The target is a carboxymuconolactone decarboxylase family protein from a Holophagales bacterium. Its site is a mostly helical surface where exposed hydrophobic side chains lie among charged ones, many of them basic.

Target sequence: MARLPYLDVDDLAPEDQRLLDPPLNLFRVLAYCPEGARAFGRLGLWIRFKTKLDPRLRQMAILRVGAVTRTDYEYSHHIELGRQFGLSDDDIRAVVAGPDDESLTEVERLVVTAADEMTTGLGIGAGTFKALRGHLDEGMMVELTMTLSYYNGVVRMLNSLDIDVEPAYERYLEEFPLDR

The starting design is a helical minibinder of 73 residues: SKKKKVEKIIELARAALGNGKAPVSYQDLVKMMKGLGPELQKALEAYIDALADMATTKEVDEAYDDVMKKANE

The predicted pose of the binder on its target:
């Protein structure tokens, strides 16, 4: 249950009402600071829409952050988005199982490893970074690094505000349960 | 037609940037703009940027109107 009351569209000034289209629970709280919500949301949209990094690799990275942190909100939303960007059910299960899963390609394994290092430590390890450079150019490495950094911030924001998973996303937690 | 192509680009941009429901990248949309002419391409890019920037309703509506005006010329 969120630590701040959820705002609804009618609570917002007309110019800000698009922040809740759709009315995601995270943004129903971030909308207490509309300019901050816009700044935060712009980076998320850029990551999902304008990067040249392979969308499958991007979604594997984000999903792994959610899985490792046991952040049901990020995890459930990125199962849906992962499917939209081409992750099969087996891909999702492999990411949840971790970097040692034999079905992952080498670059996918490295991306999952980088997500683990960023999430449990302070950044992508030098060895993992060097190995990823064999697959990703400088621009894509920056994009991957920004993605992992941003979503580690997202999970901490979600947990600090105690944001509830929307009912439409609860089924993904049943289909792809995380060990507690 | 030119107008139908513009309408399809707008539809895909809204789906991708509204709910993330369409697996369409910015690069995909740019490819679809080829052949529309520089003024219409610039207007479409401005509209897509307004969506991606989470611009105000007024800003998004103004950019949309500019696209549709140029699509009809």
């Amino acid at each position: 249950m969120a630590r701040l009351p959820y705002l609804d569209v009618d609570d917002l000034a007309p110019e800000d009402q698009r922040l809740l289209d759709p009315p995601l629970n995270l943004f129903r709280v971030l909308a207490y600071c509309p300019e901050g919500a816009r700044a935060f949301g712009r980076l998320g949209l850029w990551i999902r829409f304008k990067t040249k990094l392979d969308p499958r690799l991007r979604q594997m990275a984000i999903l792994r952050v959610g899985a490792v942190t046991r952040t049901d909100y990020e995890y459930s939303h990125h199962i849906e988005l992962g499917r939209q960007f081409g992750l099969s059910d087996d891909d999702i299960r492999a990411v949840v199982a971790g970097p040692d899963d034999e079905s992952l390609t080498e670059v996918e394994r490295l991306v999952v490893t980088a997500a683990d290092e960023m999430t449990t430590g302070l950044g992508i390890g030098a060895g993992t970074f060097k190995a990823l450079r064999g697959h990703l150019d400088e621009g894509m490495m920056v994009e991957l690094t920004m993605t992992l950094s941003y979503y580690n911030g997202v999970v901490r924001m979600l947990n600090s505000l105690d944001i509830d998973v929307e009912p439409a996303y609860e089924r993904y937690l049943e289909e792809f349960p995380l060990d507690r | 037609s030119k107008k139908k192509k513009v309408e399809k680009i707008i539809e895909l941009a809204r789906a991708a940037l509204g709910n993330g429901k369409a697996p369409v990248s910015y690069q995909d949309l740019v490819k679809m703009m080829k052949g529309l002419g520089p003024e219409l391409q610039k207007a479409l890019e401005a509209y897509i940027d307004a969506l991606a920037d989470m611009a105000t309703t007024k800003e998004v509506d103004e950019a949309y109107d500019d696209v549709m005006k140029k699509a009809n010329e």

At the outset, binder residues Ala16, Leu17, Tyr26, Leu29 and Ile48 gather around the target's Phe49, while binder Met54 lies against target Arg38, Gly41 and Leu45. Salt bridges join binder Lys21 to target Glu80 and binder Asp49 to target Lys50. All structures and binding changes here are computed, not measured, and reflect how a structure prediction model judges each variant's interface.

## Round 1: Position 66

If the binder takes on asparagine in place of Asp66, its engagement with the target will likely stay about the same. Neither residue makes a lasting contact from this spot in helix 4, so the charge removed has no partner across the interface. Elsewhere, binder Thr57 settles against target Glu15 and forms a backbone hydrogen bond with it, to no evident benefit. The starting design remains the running best.

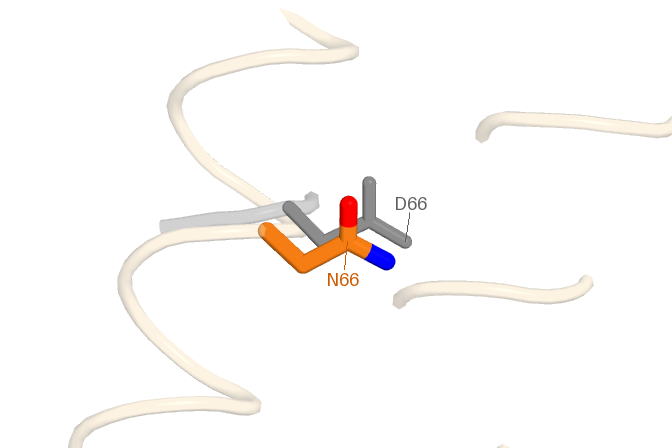
Asparagine (orange) in place of binder Asp66 (gray), with no target residue, otherwise shown in blue, near enough to draw. These views use one predicted model apiece and draw its polar contacts as dashes; the text goes by what most predictions agree on, which may be fewer bonds.

## Round 2: Position 57

With tryptophan in place of Thr57, the binder's predicted hold on the target tightens greatly. Threonine, in helix 4, rests against target Arg18. Tryptophan keeps that contact and also reaches target Asp21, forming a hydrogen bond. An indole suits this pair, offering a broad face to arginine and an NH donor to aspartate.

The backbones of binder Ala50 and Leu51 also gain hydrogen bonds to Arg18, although binder Val60 loses touch with it. Binder Asp53 trades its backbone hydrogen bond to target Arg42 for a salt bridge. This variant becomes the running best.

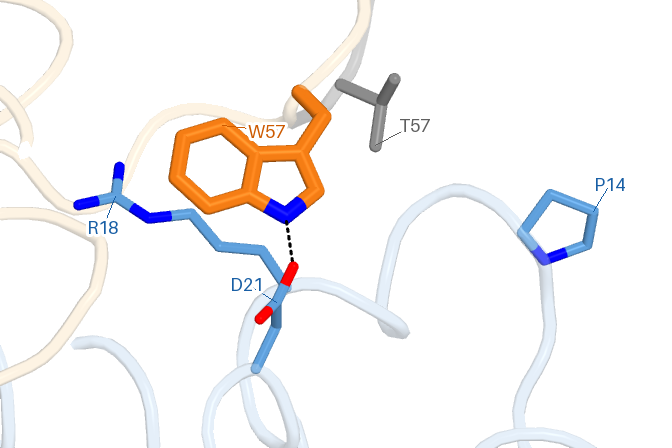
Tryptophan in place of binder Thr57, with target Pro14, Arg18 and Asp21.

## Round 3: Position 52

What tyrosine in place of Ala52 does to predicted binding is weaken it sharply. The alanine, in helix 3, only grazes target Arg42, Leu45 and Lys50. Tyrosine reaches target Phe49, but binder Leu17 loses its own contact with that ring, suggesting that the added bulk disturbs an already filled cluster. Ala52 stays.

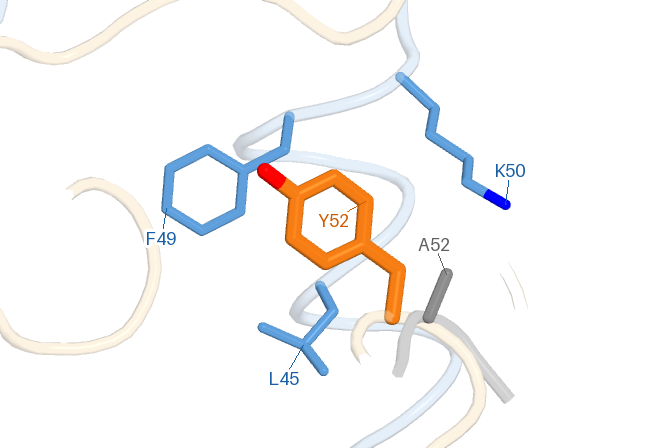
Tyrosine in place of binder Ala52, with target Leu45, Phe49 and Lys50.

## Round 4: Position 53

For the variant with glutamate in place of Asp53, the computed verdict is a roughly equivalent binder. Either acid lies against target Arg42 from helix 3 and forms a salt bridge with it. The flexible arginine apparently accommodates the extra methylene, and the running best keeps its aspartate.

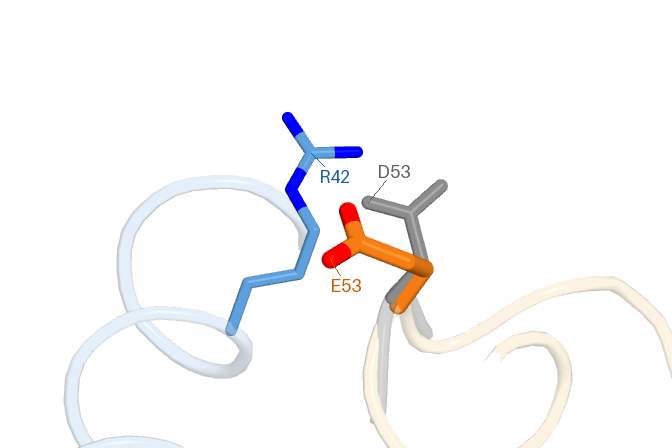
Glutamate in place of binder Asp53, beside target Arg42.

## Round 5: Position 26

If the binder takes on isoleucine in place of Tyr26, its engagement is expected to be severely impaired. From helix 2, tyrosine covers target Phe49 and Lys50, and its backbone hydrogen-bonds to that of Phe49. Isoleucine still touches Phe49 but gives up both Lys50 and the bond. A shorter, beta-branched side chain probably cannot seat the helix in the same way. Tyr26 is retained.

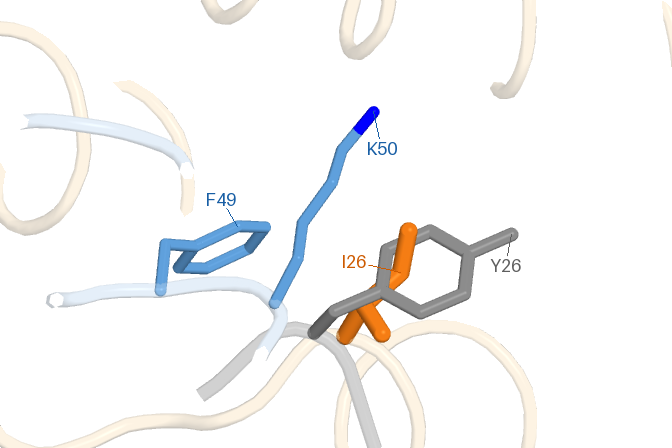
Isoleucine in place of binder Tyr26, with target Phe49 and Lys50.

## Round 6: Positions 19 and 25

With glutamate in place of Asn19 and aspartate in place of Ser25, the modelled hold is essentially unchanged. Asn19, in helix 1, brushes target Pro22, and glutamate finds no stable partner. In the following loop, aspartate skims target Phe49 just as serine does. Neither new charge forms a salt bridge with the target, and neither substitution is carried forward.

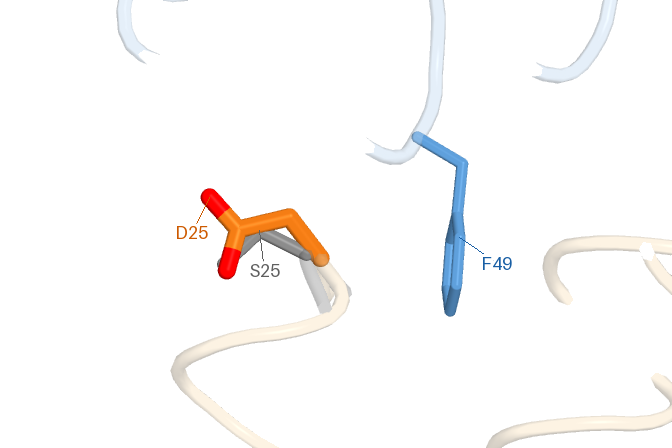
Aspartate in place of binder Ser25, near target Phe49.

## Round 7: Position 19

The predicted effect of leucine in place of Asn19 is to weaken binding. Where asparagine makes only glancing contact with target Pro22, leucine sits against both Pro22 and Leu24 of the target. That looks like a reasonable hydrophobic match, so the contacts do not explain the loss. The running best keeps Asn19.

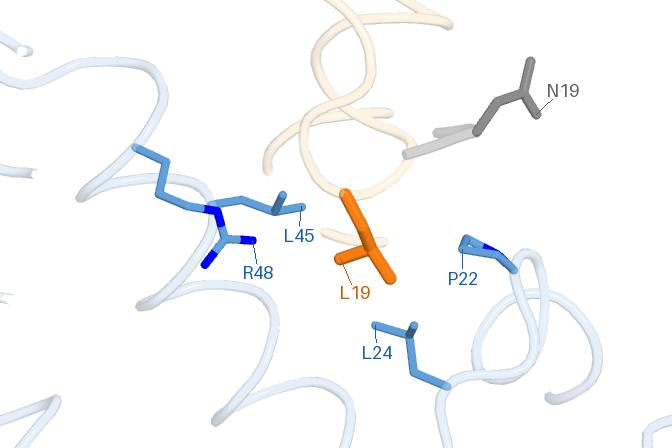
Leucine in place of binder Asn19, with the old binder laid onto the new pose beside target Pro22, Leu24, Leu45 and Arg48.

## Round 8: Position 17

For aspartate in place of Leu17, the computed verdict is a badly impaired binder. This helix 1 leucine nestles against target Leu45 and Phe49, with a backbone hydrogen bond to target Arg18. Aspartate exchanges all of that for a salt bridge to Arg18, while binder Asp53 slips from a salt bridge to a backbone hydrogen bond with target Arg42. The new charge pair seems a poor return for uncovering hydrophobic surface. Leu17 stays.

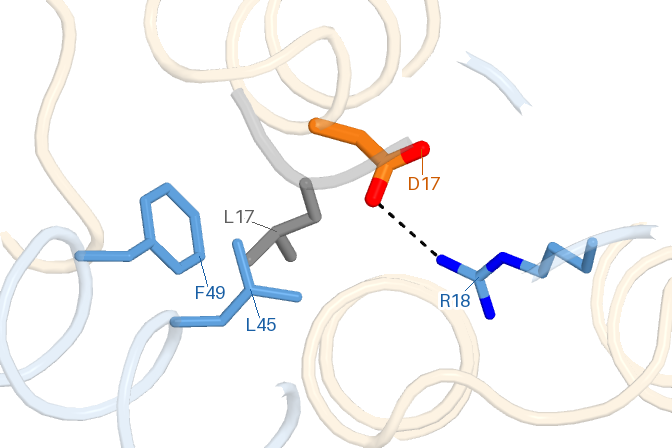
Aspartate in place of binder Leu17, with target Arg18, Leu45 and Phe49.

## Round 9: Position 48

If the binder takes on leucine in place of Ile48, its engagement is predicted to suffer. Isoleucine meets target Phe49 from helix 3, whereas leucine has no consistent contact with the target. Binder Ala52 now touches the ring, apparently without making up the difference. Since the two side chains are isomers, the position of the branch is probably what matters. Ile48 is kept.

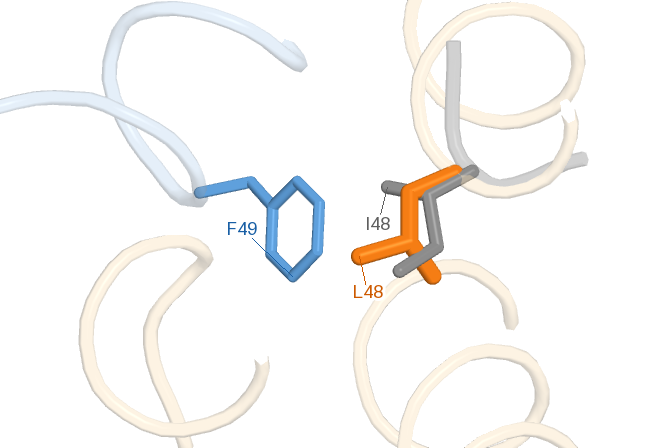
Leucine in place of binder Ile48, near target Phe49.

## Round 10: Positions 22 and 26

With proline in place of Ala22 and tryptophan in place of Tyr26, the predicted hold loosens. Proline drops the loop alanine's faint contacts with target Gln84 and Phe85. Tryptophan still covers target Phe49 and Lys50 but lacks the backbone hydrogen bond to Phe49, and binder Trp57 loses its bond to target Asp21. The missing backbone bond echoes round 5, though the cost cannot be assigned to either substitution alone. Both are set aside.

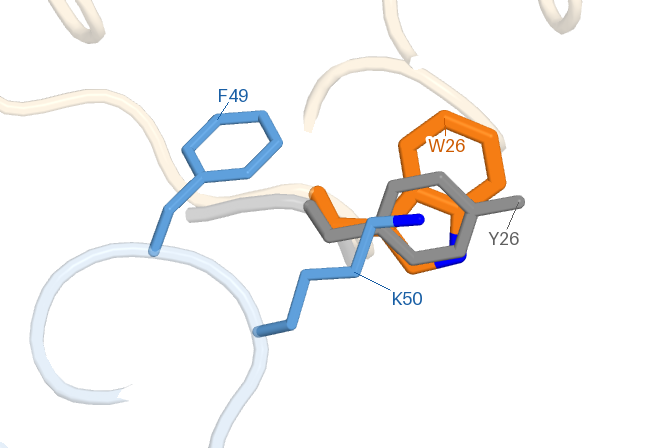
Tryptophan in place of binder Tyr26, with target Phe49 and Lys50.

## Round 11: Position 16

What leucine in place of Ala16 does to modelled binding is weaken it greatly. Both residues touch target Phe49 from helix 1, but the surroundings change. Binder Leu17 leaves target Leu45, binder Pro23 leaves target Phe85, and binder Tyr26 loses its backbone bond to Phe49. New contacts from binder Ala52 to target Lys50 and binder Asp53 to target Arg42 do not compensate. The larger side chain likely acts as a wedge, and Ala16 stays.

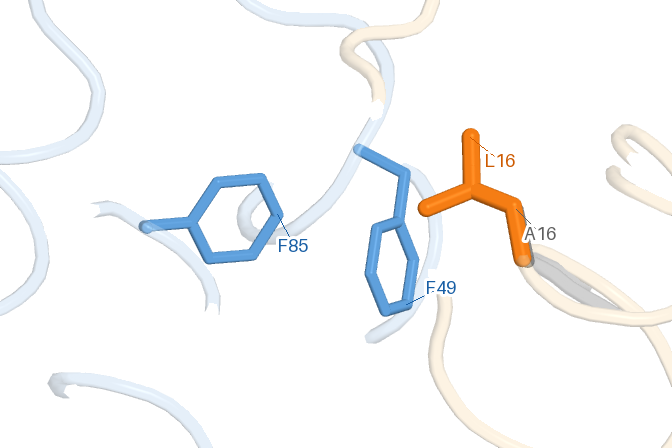
Leucine in place of binder Ala16, with target Phe49 and Phe85.

## Round 12: Position 54

For histidine in place of Met54, the predicted verdict is a much poorer binder. From the loop between helices 3 and 4, methionine lies along target Arg38, Gly41, Arg42 and Leu45, with a backbone hydrogen bond to Arg38. Histidine merely rests against Arg38, and binder Trp57 loses its hydrogen bond to target Asp21. A rigid polar ring seems unable to follow the surface around the glycine as a flexible nonpolar chain can. Met54 remains.

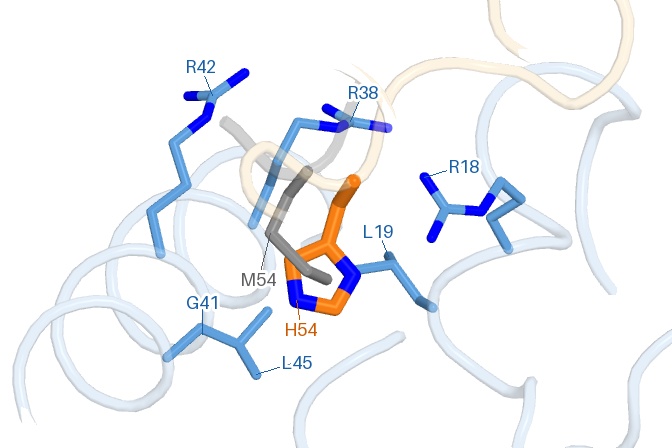
Histidine in place of binder Met54, with target residues including Arg38, Gly41, Arg42 and Leu45.

## Round 13: Positions 45 and 55

If the binder takes on lysine in place of Glu45 and lysine in place of Ala55, its engagement is expected to be enhanced. Binder position 45, in helix 3, has no persistent target contact before or after. Loop position 55 makes the same backbone hydrogen bond to target Arg18 with either side chain. The contacts therefore leave the gain unexplained, and neither lysine can be credited separately. Both enter the running best alongside Trp57.

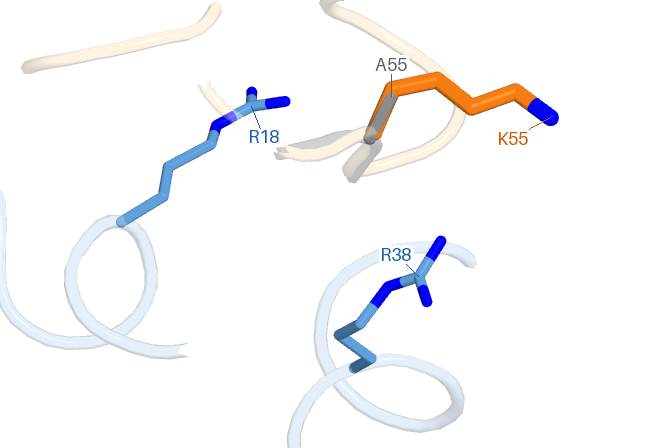
Lysine in place of binder Ala55, with target Arg18 and Arg38.

## Round 14: Position 25

With valine in place of Ser25, the computed hold tightens. The loop serine scarcely reaches target Phe49, while valine fits against both that ring and target Phe85. A compact nonpolar side chain plausibly extends the hydrophobic cluster across these rings, which the aspartate of round 6 does not do. Val25 joins the running best.

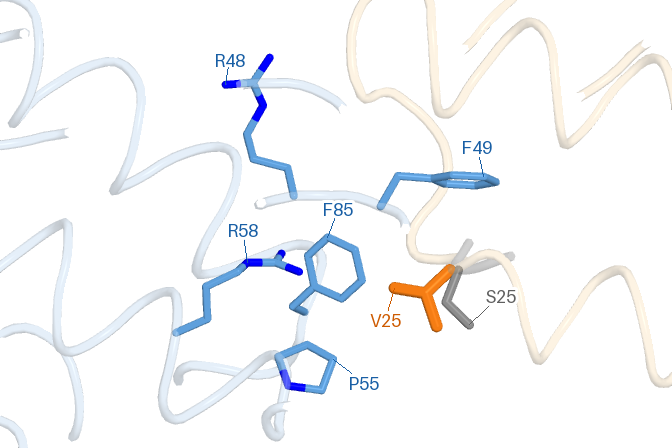
Valine in place of binder Ser25, with target Arg48, Phe49, Pro55, Arg58 and Phe85.

## Round 15: Position 29

The predicted effect of proline in place of Leu29 is to weaken binding drastically. Leucine contributes to the cluster around target Phe49 from helix 2. The proline variant cannot be placed reliably on the target, so its contacts are unknown. Proline lacks the backbone NH used in helical hydrogen bonding, and may distort the helix that also carries binder Tyr26. Leu29 is retained.

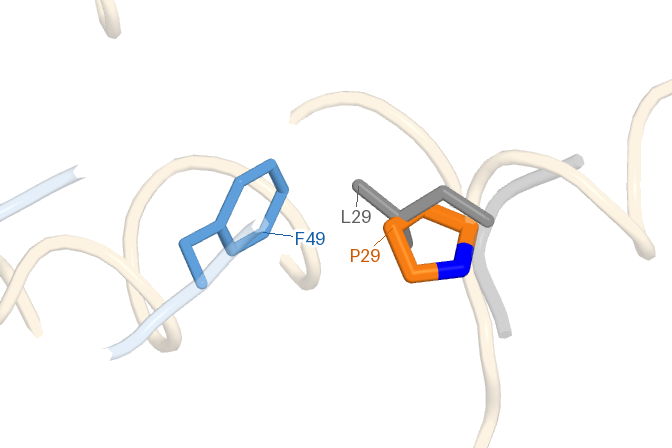
Proline in place of binder Leu29, with the variant laid onto the earlier design's pose near target Phe49.

## Round 16: Positions 17 and 25

For tyrosine in place of Leu17 together with tyrosine in place of Val25, the computed verdict is a far weaker binder. Tyr17 keeps leucine's contacts with target Leu45 and Phe49, adding target Lys50 and a backbone hydrogen bond to target Arg18. Tyr25 still meets target Phe49 and Phe85 and extends to target Arg58 and Thr51, hydrogen-bonding to the latter. Binder Lys21 also gains a hydrogen bond to target Tyr169.

However, binder Tyr26, Leu29 and Ile48 all lose their packing against Phe49. One or both new rings probably crowd out this cluster, which seems to matter more than the added contacts. Neither substitution is kept.

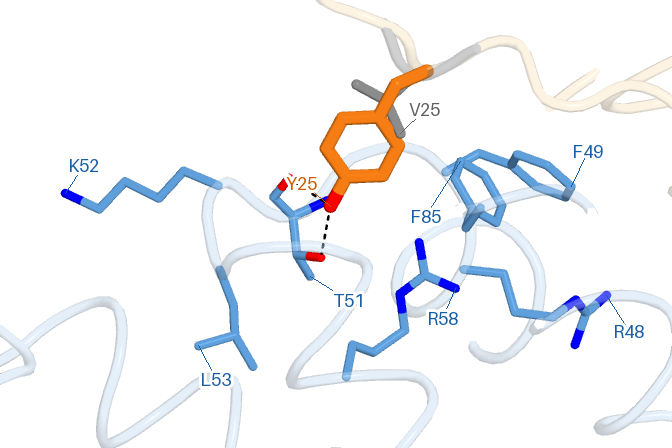
Tyrosine in place of binder Val25, with target residues including Phe49, Thr51, Arg58 and Phe85.

## Round 17: Position 57

If the binder takes on methionine in place of Trp57, its engagement is predicted to be impaired. Methionine maintains none of the indole's contacts with target Arg18 and Asp21. Binder Ala50 also loses its backbone bond to Arg18, and binder Asp53 its salt bridge to target Arg42, although binder Met54 gains contact with target Leu19. Taken with round 2, this suggests that the flat ring and its donor offer something hydrophobicity alone does not. Trp57 stays.

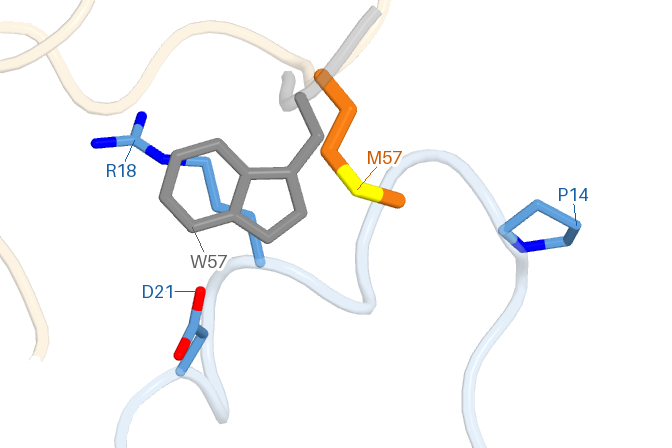
Methionine in place of binder Trp57, with target Pro14, Arg18 and Asp21.

## Round 18: Position 54

With glutamine in place of Met54, the modelled hold loosens. Glutamine keeps contact with target Leu45 but not with target Arg38, Gly41 or Arg42. The salt bridge from binder Asp53 to Arg42 and the hydrogen bond from binder Trp57 to target Asp21 also disappear. Glutamine resembles methionine in length and flexibility, so polarity is the likelier problem, consistent with histidine's result. The running best keeps Met54.

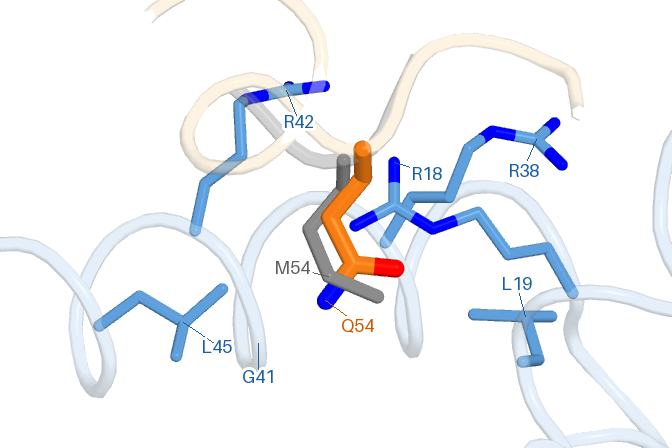
Glutamine in place of binder Met54, with target residues including Arg38, Gly41, Arg42 and Leu45.

## The resulting design and what the target favors

The best design overall comes from round 14 and is predicted to bind far better than the start. It carries valine in place of Ser25, lysine in place of Glu45, lysine in place of Ala55 and tryptophan in place of Thr57.

Final sequence: SKKKKVEKIIELARAALGNGKAPVVYQDLVKMMKGLGPELQKALKAYIDALADMKTWKEVDEAYDDVMKKANE

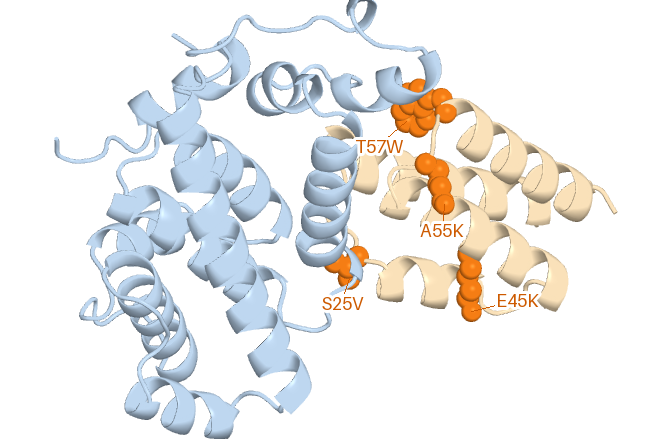
The final complex, with the target in pale blue, the binder in pale orange and side chains that differ from the start as orange spheres.

The predictions favor a closely fitted hydrophobic enclosure around target Phe49. On this binder that means small residues at 16 and 52, leucine at 17 and 29, isoleucine at 48, and tyrosine at 26 with its backbone hydrogen bond intact. A compact nonpolar residue such as valine at 25 extends the enclosure to target Phe85.

They also favor methionine at binder position 54, lying across target Arg38, Gly41, Arg42 and Leu45, and tryptophan at 57, meeting target Arg18 and Asp21 while nearby binder backbone hydrogen-bonds to Arg18. Either acid serves at 53 opposite target Arg42. The lysines at binder positions 45 and 55 are favored as a pair for unclear reasons, and the salt bridges from binder Lys21 and Asp49 persist but are untested.

The predictions disfavor extra bulk that displaces the residues around target Phe49, an acid at binder position 17, polar replacements at 54, leucine at 19 and proline at 29 within helix 2. Around Phe49, they reward an added contact only when the existing packing survives.